# Mutating a minibinder against a PepSY domain-containing protein

The surface covered by the binder lay across two helical segments and the neighbouring strands of a PepSY domain-containing protein. It combined hydrophobic side chains, acidic groups and backbone available for hydrogen bonding.

Target sequence: MKTLTALFTAAVLPLTAGLAQADVRIDQIPQLVKEGKIKSLESMNAEALKLHPGATITDTDLDNHFNGYEYEVELKTADGKEFDVDFDATTGKVLSNKQDT

Starting minibinder, 66 residues: MKIEELIKILKEKYKDFPEILEEIDNIENDPEKLAESLQDILEKAKKHGFYPIQMIFLKIIEEIQS

Structure prediction before any mutation:
């Protein structure tokens, strides 16, 4: 009775990825990290918090693009400003750090 | 971490947020659906301080997949 992941992979080879941008669901993330396709979300969250000390992470999105993965972290600082930090999830490097409000 | 321990932690953290509590009450002790339930809870918990719950959820999913 332990075939949890079989339900999501219903005997279909994944199409070649990259037809379009696709959100990566939380159940896909451990395998991506294990395969070395992305850095850990913990490390990228920590970096975003380092860029905005005292902020709270309010949203995250991991997306699959043509040439890799992008991880976006939204933060809200104590004074109510909102920031978006975008990472190249494969390398863990910050691509942009922008104030949204 | 066992699913019952997870539910206890989540109910305490989100005790003041009825819409999240409803999602927690819908968690089935069914491993095939647990990952989807966790994803849904994370989405509703955004803007309410879901960090570091994301990390706990990732650990549980790793256990299911092992």
């Amino acid at each position: 009775m332990k075939t949890l992941t079989a339900l999501f992979t219903a005997a279909v080879l994944p199409l070649t990825a990259g037809l379009a941008q696709a959100d990566v669901r939380i159940d896909q993330i451990p395998q991506l990290v294990k395969e070395g396709k992305i850095k850990s979300l913990e490390s990228m969250n920590a970096e975003a918090l380092k860029l905005h000390p005292g902020a709270t992470i309010t949203d995250t999105d991991l997306d699959n693009h043509f040439n890799g993965y992008e991880y976006e972290v939204e933060l809200k600082t104590a004074d109510g400003k909102e920031f978006d930090v975008d990472f190249d999830a494969t390398t863990g490097k910050v691509l942009s750090n922008k104030q949204d409000t | 971490m066992k699913i019952e321990e997870l539910i206890k932690i989540l109910k305490e953290k989100y005790k003041d947020f009825p819409e999240i509590l409803e999602e927690i009450d819908n968690i089935e002790n069914d491993p095939e659906k647990l990952a989807e339930s966790l994803q849904d809870i994370l989405e509703k918990a955004k803007k309410h301080g879901f960090y570091p719950i994301q990390m706990i959820f990732l650990k549980i999913i790793e256990e299911i997949q092992s």

All structures and binding effects described here were computed, not measured.

In the starting model, the binder's third and fourth helices gathered around target Ile26, Asp27 and Pro30, while the connecting loop lay beside the target strand running from Ile57 to Leu62. Each mutant was built on the best design so far, called the template. Residues below belong to the binder unless assigned to the target.

1. With p.Lys46Gln/p.Ile61Leu/p.Gln65Tyr, predicted binding fell sharply. No reliable pose emerged. Lys46 had formed salt bridges with target Asp59 and Asp61, which neutral glutamine could not preserve, although either accompanying mutation might also have contributed.

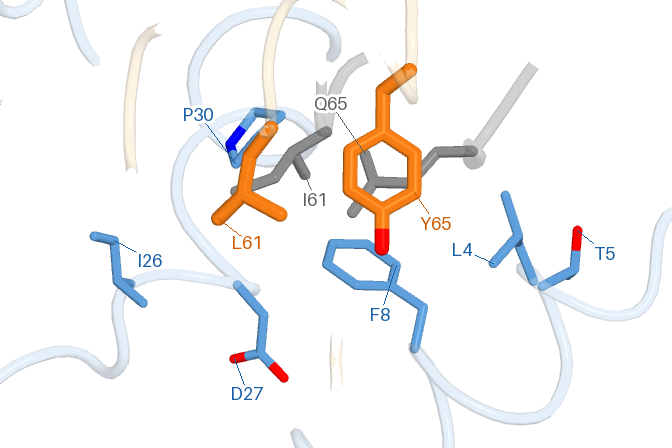
Mutations p.Ile61Leu/p.Gln65Tyr near target Ile26, Asp27 and Pro30, with old side chains gray, new ones orange and target residues blue. Throughout, dashed lines are the polar contacts of just the one model drawn; the text follows the consensus of the predictions, so the two can differ.

2. The complex bearing p.Leu42Tyr/p.Pro52Asn/p.Leu58Val was predicted to be much tighter, and this mutant became the template. Pro52 had made no lasting contact, whereas Asn52 hydrogen-bonded to the backbone of target Ile57, lay against target Thr58 and Asp59, and bonded to the latter through its own backbone. Tyr42 still touched target Ile26, and the smaller Val58 kept target Ile26, Ile29 and Pro30 but released Leu41. The binder shifted, pairing Lys46 with target Asp23 and bringing Gln54 against target Ile29 and Asp61. Anchoring the loop plausibly helped, since proline lacks asparagine's hydrogen-bond donors, but no mutation was tested alone.

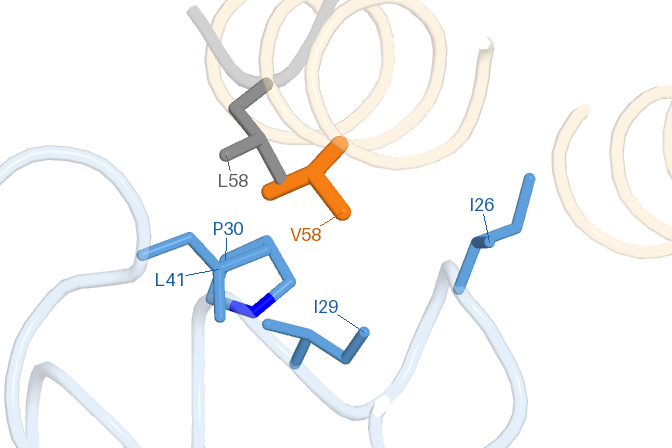
Mutation p.Leu58Val among target Ile26, Ile29, Pro30 and Leu41.

3. For p.Phe17His/p.Tyr51Gln/p.Gln54Arg, the direction of computed binding was steeply downward. Arg54 gained salt bridges to target Asp23 and Asp61 but lost glutamine's hydrogen bond to the backbone of target Leu62. Lys46 meanwhile lost target Asp23, suggesting that the new pairing displaced an old one. Residue 51 moved from target Asp59 to Thr58, and residue 17 remained outside the interface.

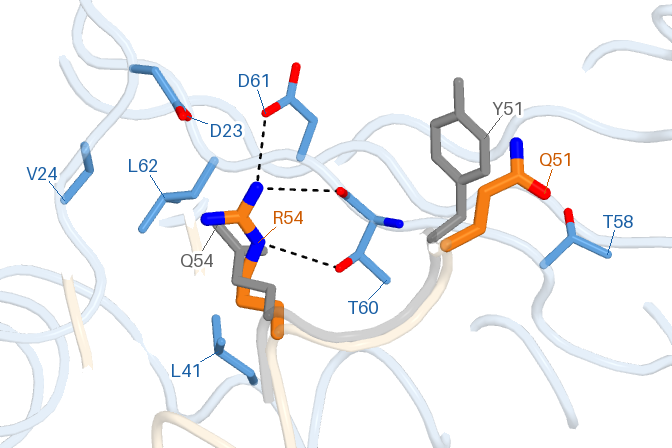
Mutations p.Tyr51Gln/p.Gln54Arg with target Asp23, Thr58, Thr60 and Asp61.

4. When p.Glu43Asp/p.Gln54Arg/p.Ile61Glu was introduced, the modelled complex was far weaker and had no dependable geometry. Glu43 had lacked a stable contact, so suspicion fell on the recurring arginine or on the new charge at position 61, beside target Asp27.

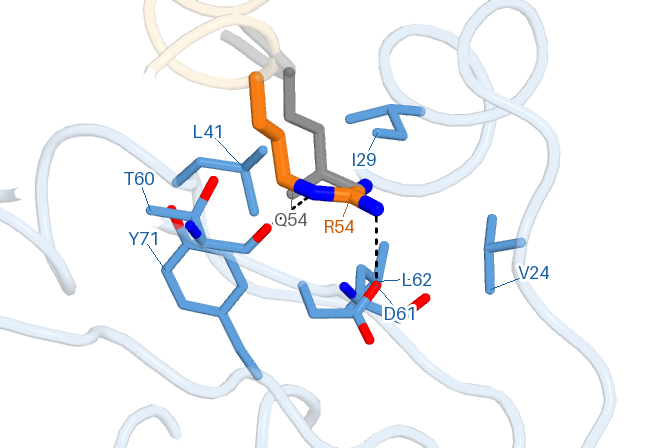
Mutation p.Gln54Arg near target Thr60, Asp61 and Leu62.

5. The template received p.Leu38Val/p.Asn52Asp/p.Glu62Met, and the predicted outcome was a large decline. The binder could not be placed with confidence. Leu38 had only grazed target Ile26, and Glu62 had rested on target Pro30. Aspartate at 52 removed an amide donor and put negative charge near target Asp59, a plausible source of repulsion.

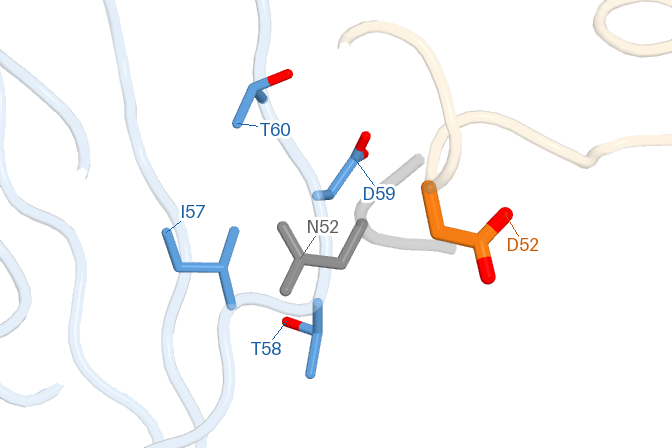
Mutation p.Asn52Asp beside target Ile57 to Thr60.

6. Making p.Ala35Lys/p.Val58Leu/p.Lys59Arg would be expected to compromise binding severely. All three side chains grew, at sites facing target Asp27, the target's Ile26/Ile29/Pro30 patch and target Glu42, respectively. Crowding was conceivable, but there was no trustworthy pose to confirm it.

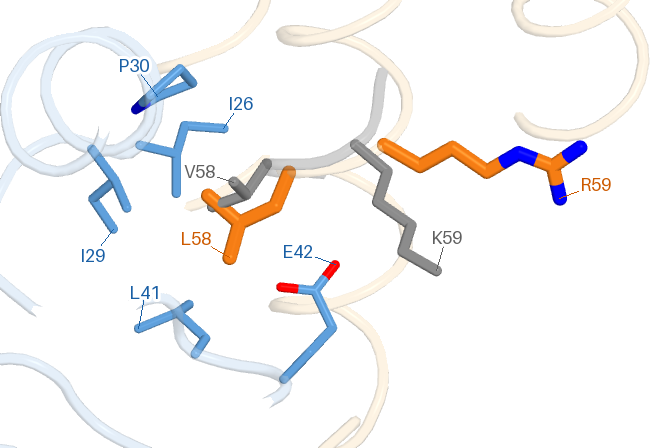
Mutations p.Val58Leu/p.Lys59Arg laid onto the template's pose, with target Ile29, Pro30 and Glu42.

7. With p.His48Gln/p.Tyr51Gln/p.Ile61Glu, predicted binding went up, and this mutant became the template. Glu61 touched target Ile26, Asp27 and Pro30, as isoleucine had, presumably through its methylene groups. Gln51 only brushed the strand where tyrosine had packed, and residue 48 stayed clear of the target. Packing was lost between Asn52 and target Asp59, Val58 and target Ile26, and Lys59 and target Glu42, so the contacts did not explain the gain. However, the tolerance of Gln51 and Glu61 here pointed to Arg54 as the likely liability in mutants 3 and 4.

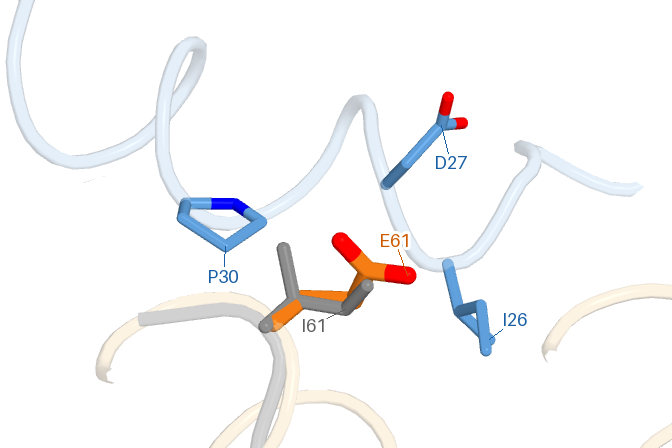
Mutation p.Ile61Glu with target Ile26, Asp27 and Pro30.

8. The complex bearing p.Met55Leu/p.Glu61Met/p.Gln65Leu was predicted to be much looser. In a shifted pose, Met61 kept glutamate's partners, but Leu55 lost methionine's contact with target Leu41. Leu65 could not reproduce glutamine's hydrogen bond to the backbone of target Asp27. New backbone bonds elsewhere apparently did not compensate.

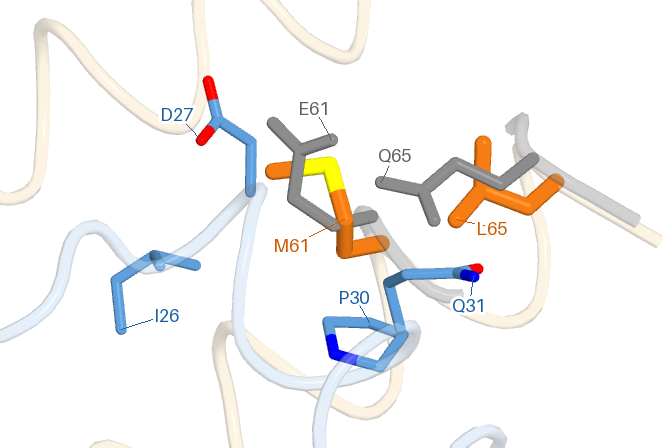
Mutations p.Glu61Met/p.Gln65Leu near target Ile26, Asp27, Pro30 and Gln31.

9. For p.Gln51Asn/p.Asn52Thr/p.Met55Ser, computed binding moved strongly downward, and the pose became uncertain. Branched threonine may have fitted the target strand less well than Asn52, while serine was probably too short to replace Met55 against target Leu41 and Glu42.

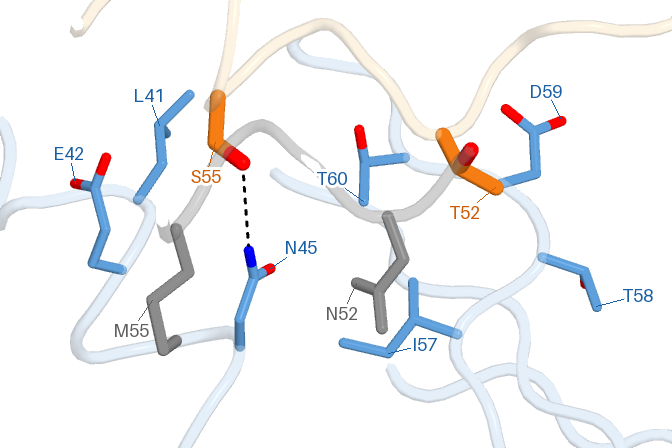
Mutations p.Asn52Thr/p.Met55Ser with target Leu41, Glu42 and Ile57 to Thr60.

10. When p.Asn29Gly/p.Glu32Gln/p.Asn52Asp was introduced, the predicted complex was far weaker, with no settled arrangement. Of the replaced residues, only Asn52 had steadily touched the target. This strengthened the case against aspartate there, although Gly29 could also have destabilized the binder's second helix.

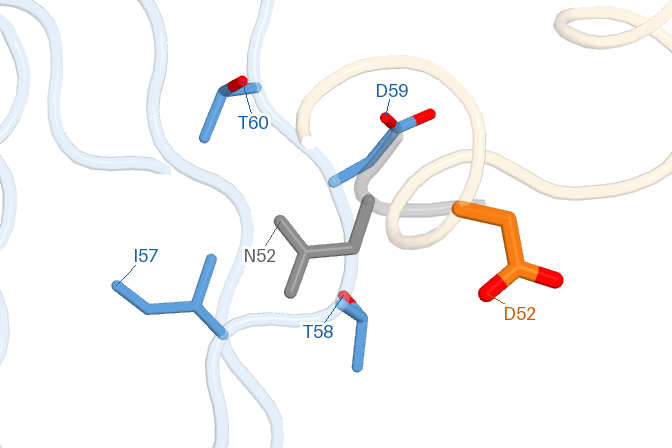
Mutation p.Asn52Asp laid onto the template's pose, beside target Ile57 to Thr60.

11. The template received p.Ala35Leu/p.Glu61Asp/p.Glu62Phe, and the computed outcome was a steep decline. No credible pose was found. Ala35 and Glu62 had lain against target Asp27 and Pro30, respectively, where bulkier groups might not have fitted. Aspartate at 61 also offered less aliphatic length for packing than glutamate.

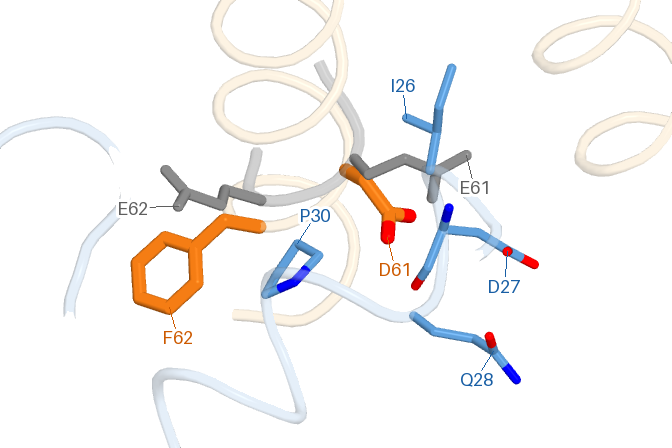
Mutations p.Glu61Asp/p.Glu62Phe near target Ile26, Asp27, Gln28 and Pro30.

12. Making p.Gln51Phe/p.Asn52Asp/p.Gln65Leu would be expected to impair binding greatly. Once again, a binder carrying Asp52 could not be positioned reliably. Removing the Gln65 amide, which had bonded to the backbone of target Asp27, may have compounded the damage.

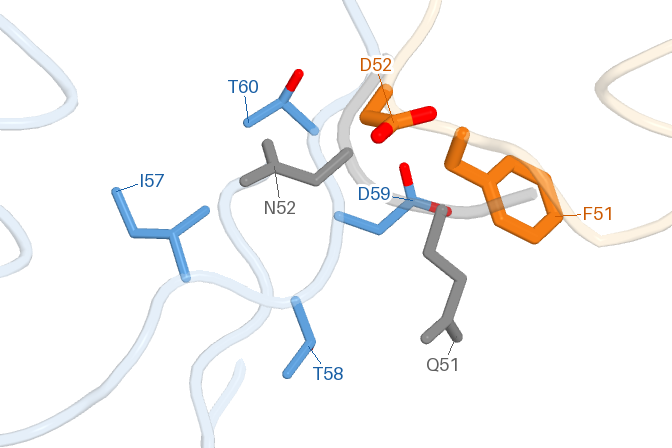
Mutations p.Gln51Phe/p.Asn52Asp laid onto the template's pose, with target Ile57 to Thr60.

13. With p.Gln39Asp/p.Met55Trp/p.Glu61Tyr, predicted binding dropped sharply. Asp39 gained a salt bridge to target Arg25 but approached the like charge of target Asp27. Trp55 exchanged target Glu42 for Thr60, and Tyr61 lost target Ile26. The binder shifted, perhaps to accommodate the rings, and Gln54 and Gln65 lost their side-chain hydrogen bonds.

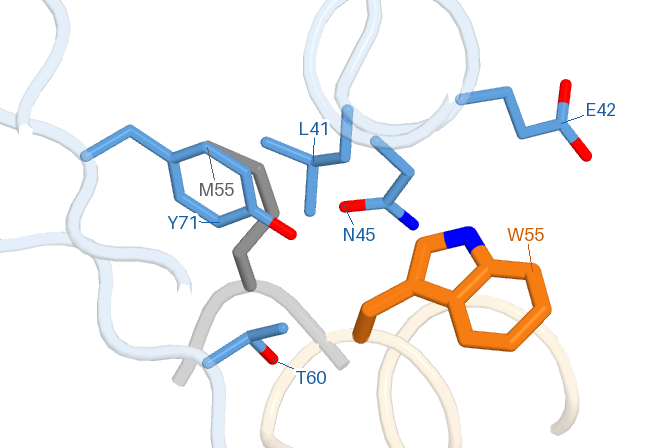
Mutation p.Met55Trp near target Leu41, Glu42 and Thr60, with the template laid onto the new pose.

14. The complex bearing p.Asn52Asp/p.Met55Phe/p.Phe57Met was modelled as much looser, and its geometry was unresolved. Besides carrying the suspect aspartate, it had a rigid ring where Met55 had met target Leu41 and lacked the ring that had lain on target Ile26. These effects could not be separated.

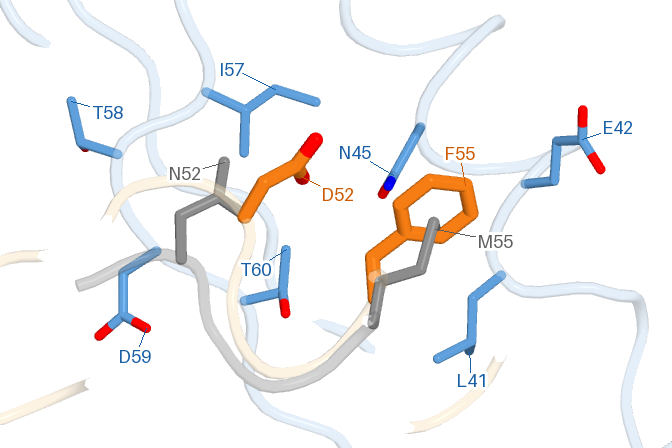
Mutations p.Asn52Asp/p.Met55Phe with target Leu41, Glu42 and Ile57 to Thr60.

15. For p.Glu19Asp/p.Gln54Arg/p.Ser66Gln, the predicted direction was sharply downward. Positions 19 and 66 made no lasting contacts before or after, making this a cleaner test of arginine. Arg54 still bonded to target Thr60 and added a salt bridge to target Asp61, but the binder moved, separating Ala35 from target Asp27 and Val58 from target Pro30. The longer side chain apparently gained its charge pair at the expense of overall fit.

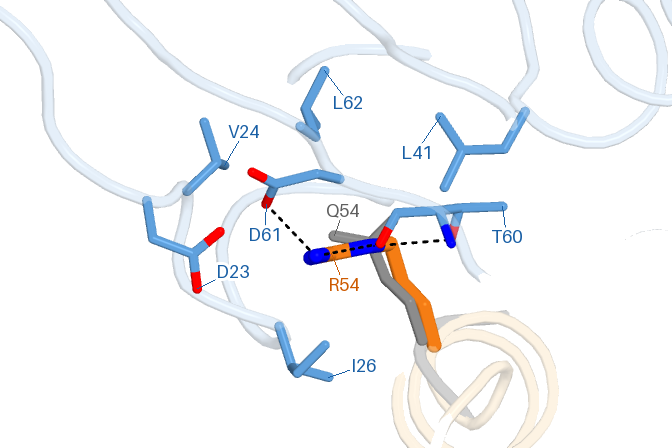
Mutation p.Gln54Arg among target Asp23, Leu41, Thr60 and Asp61.

16. When p.Glu36His/p.Phe57Leu/p.Glu62Leu was introduced, the computed complex was much weaker. The leucines retained contact with target Ile26 and Pro30, and Leu62 removed a like charge near target Glu42. However, residue 36 lost its glancing contact with target Arg25, Glu61 left target Ile26, and Gln65 lost its hydrogen bond. These modest changes only partly explained so large a decline.

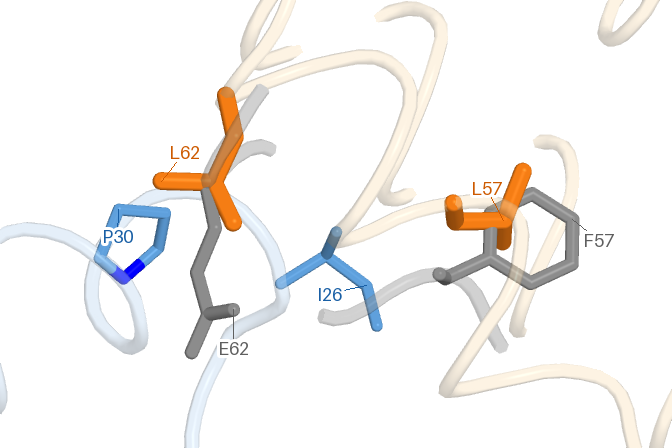
Mutations p.Phe57Leu/p.Glu62Leu near target Ile26 and Pro30, with the template laid onto the new pose.

17. The template received p.Glu36Gly/p.Gln54Ala/p.Glu61Leu, and the predicted outcome was a severe decline, without a well-defined pose. Alanine could not supply the hydrogen bond from Gln54 to target Thr60, and glycine may have loosened the binder's third helix. The contribution of Leu61 was unclear.

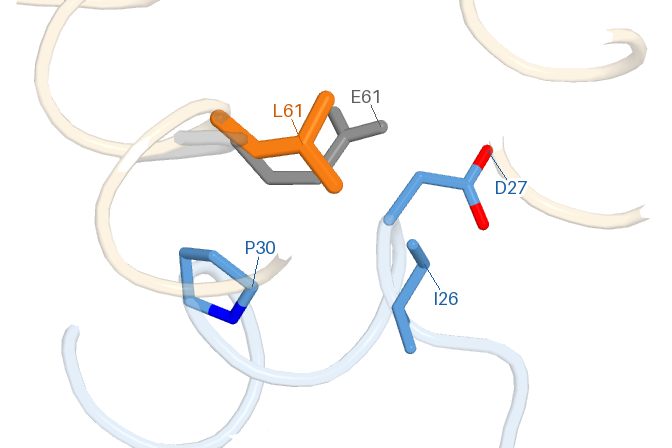
Mutation p.Glu61Leu laid onto the template's pose, with target Ile26, Asp27 and Pro30.

18. Making p.Gln39Asp/p.Gln51Asn/p.Gln65Tyr would be expected to weaken binding greatly. In an altered pose, Asp39 again paired with target Arg25, and Asn51 rested on target Thr58. Tyr65 abandoned target Asp27 and Pro30 for target Lys2, a loss of helix contacts that may have outweighed the salt bridge.

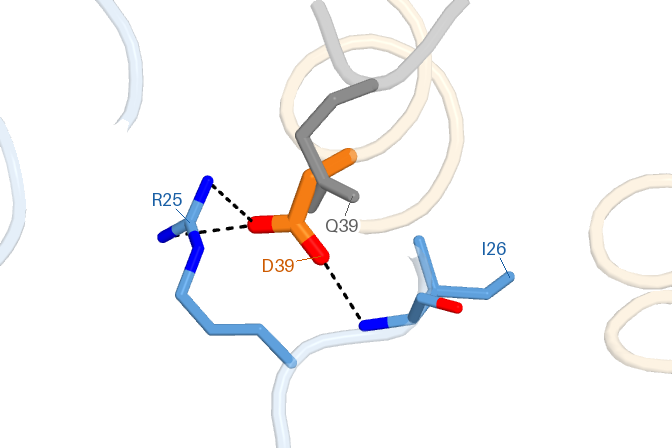
Mutation p.Gln39Asp beside target Arg25 and Ile26.

The best design overall was mutant 7, predicted to bind far better than the starting binder and modelled with a confident interface. It carried p.Leu42Tyr/p.His48Gln/p.Tyr51Gln/p.Pro52Asn/p.Leu58Val/p.Ile61Glu.

Final sequence: MKIEELIKILKEKYKDFPEILEEIDNIENDPEKLAESLQDIYEKAKKQGFQNIQMIFVKIEEEIQS

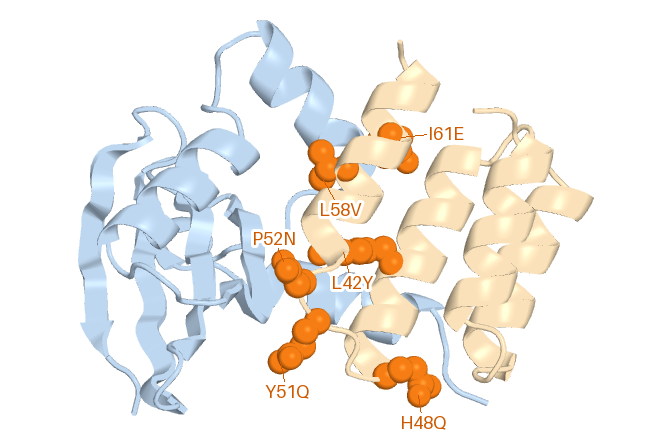
The final complex, with the target pale blue, the binder pale orange and side chains differing from the start as orange spheres.

The predictions favored a binder that covered the target's hydrophobic patch and hydrogen-bonded around it, although grouped mutations left each individual preference an inference. Aromatic Tyr42 and Phe57 covered target Ile26, compact Val58 met target Ile29 and Pro30, and flexible Met55 reached target Leu41. Small Ala35 sat against target Asp27, and position 61 accommodated isoleucine or glutamate. Neutral amides supplied the polar anchors: Asn52 along target Ile57 to Asp59, Gln54 at target Thr60, and Gln39 and Gln65 at the backbone of target Ile26 and Asp27.

The predictions argued most consistently against aspartate at 52 and arginine at 54, and also disfavored every mutant that replaced Met55 or Gln65. New salt bridges from positions 39 and 54 never accompanied an improvement, so preserving the amide hydrogen bonds and surrounding packing appeared more valuable than adding charge pairs.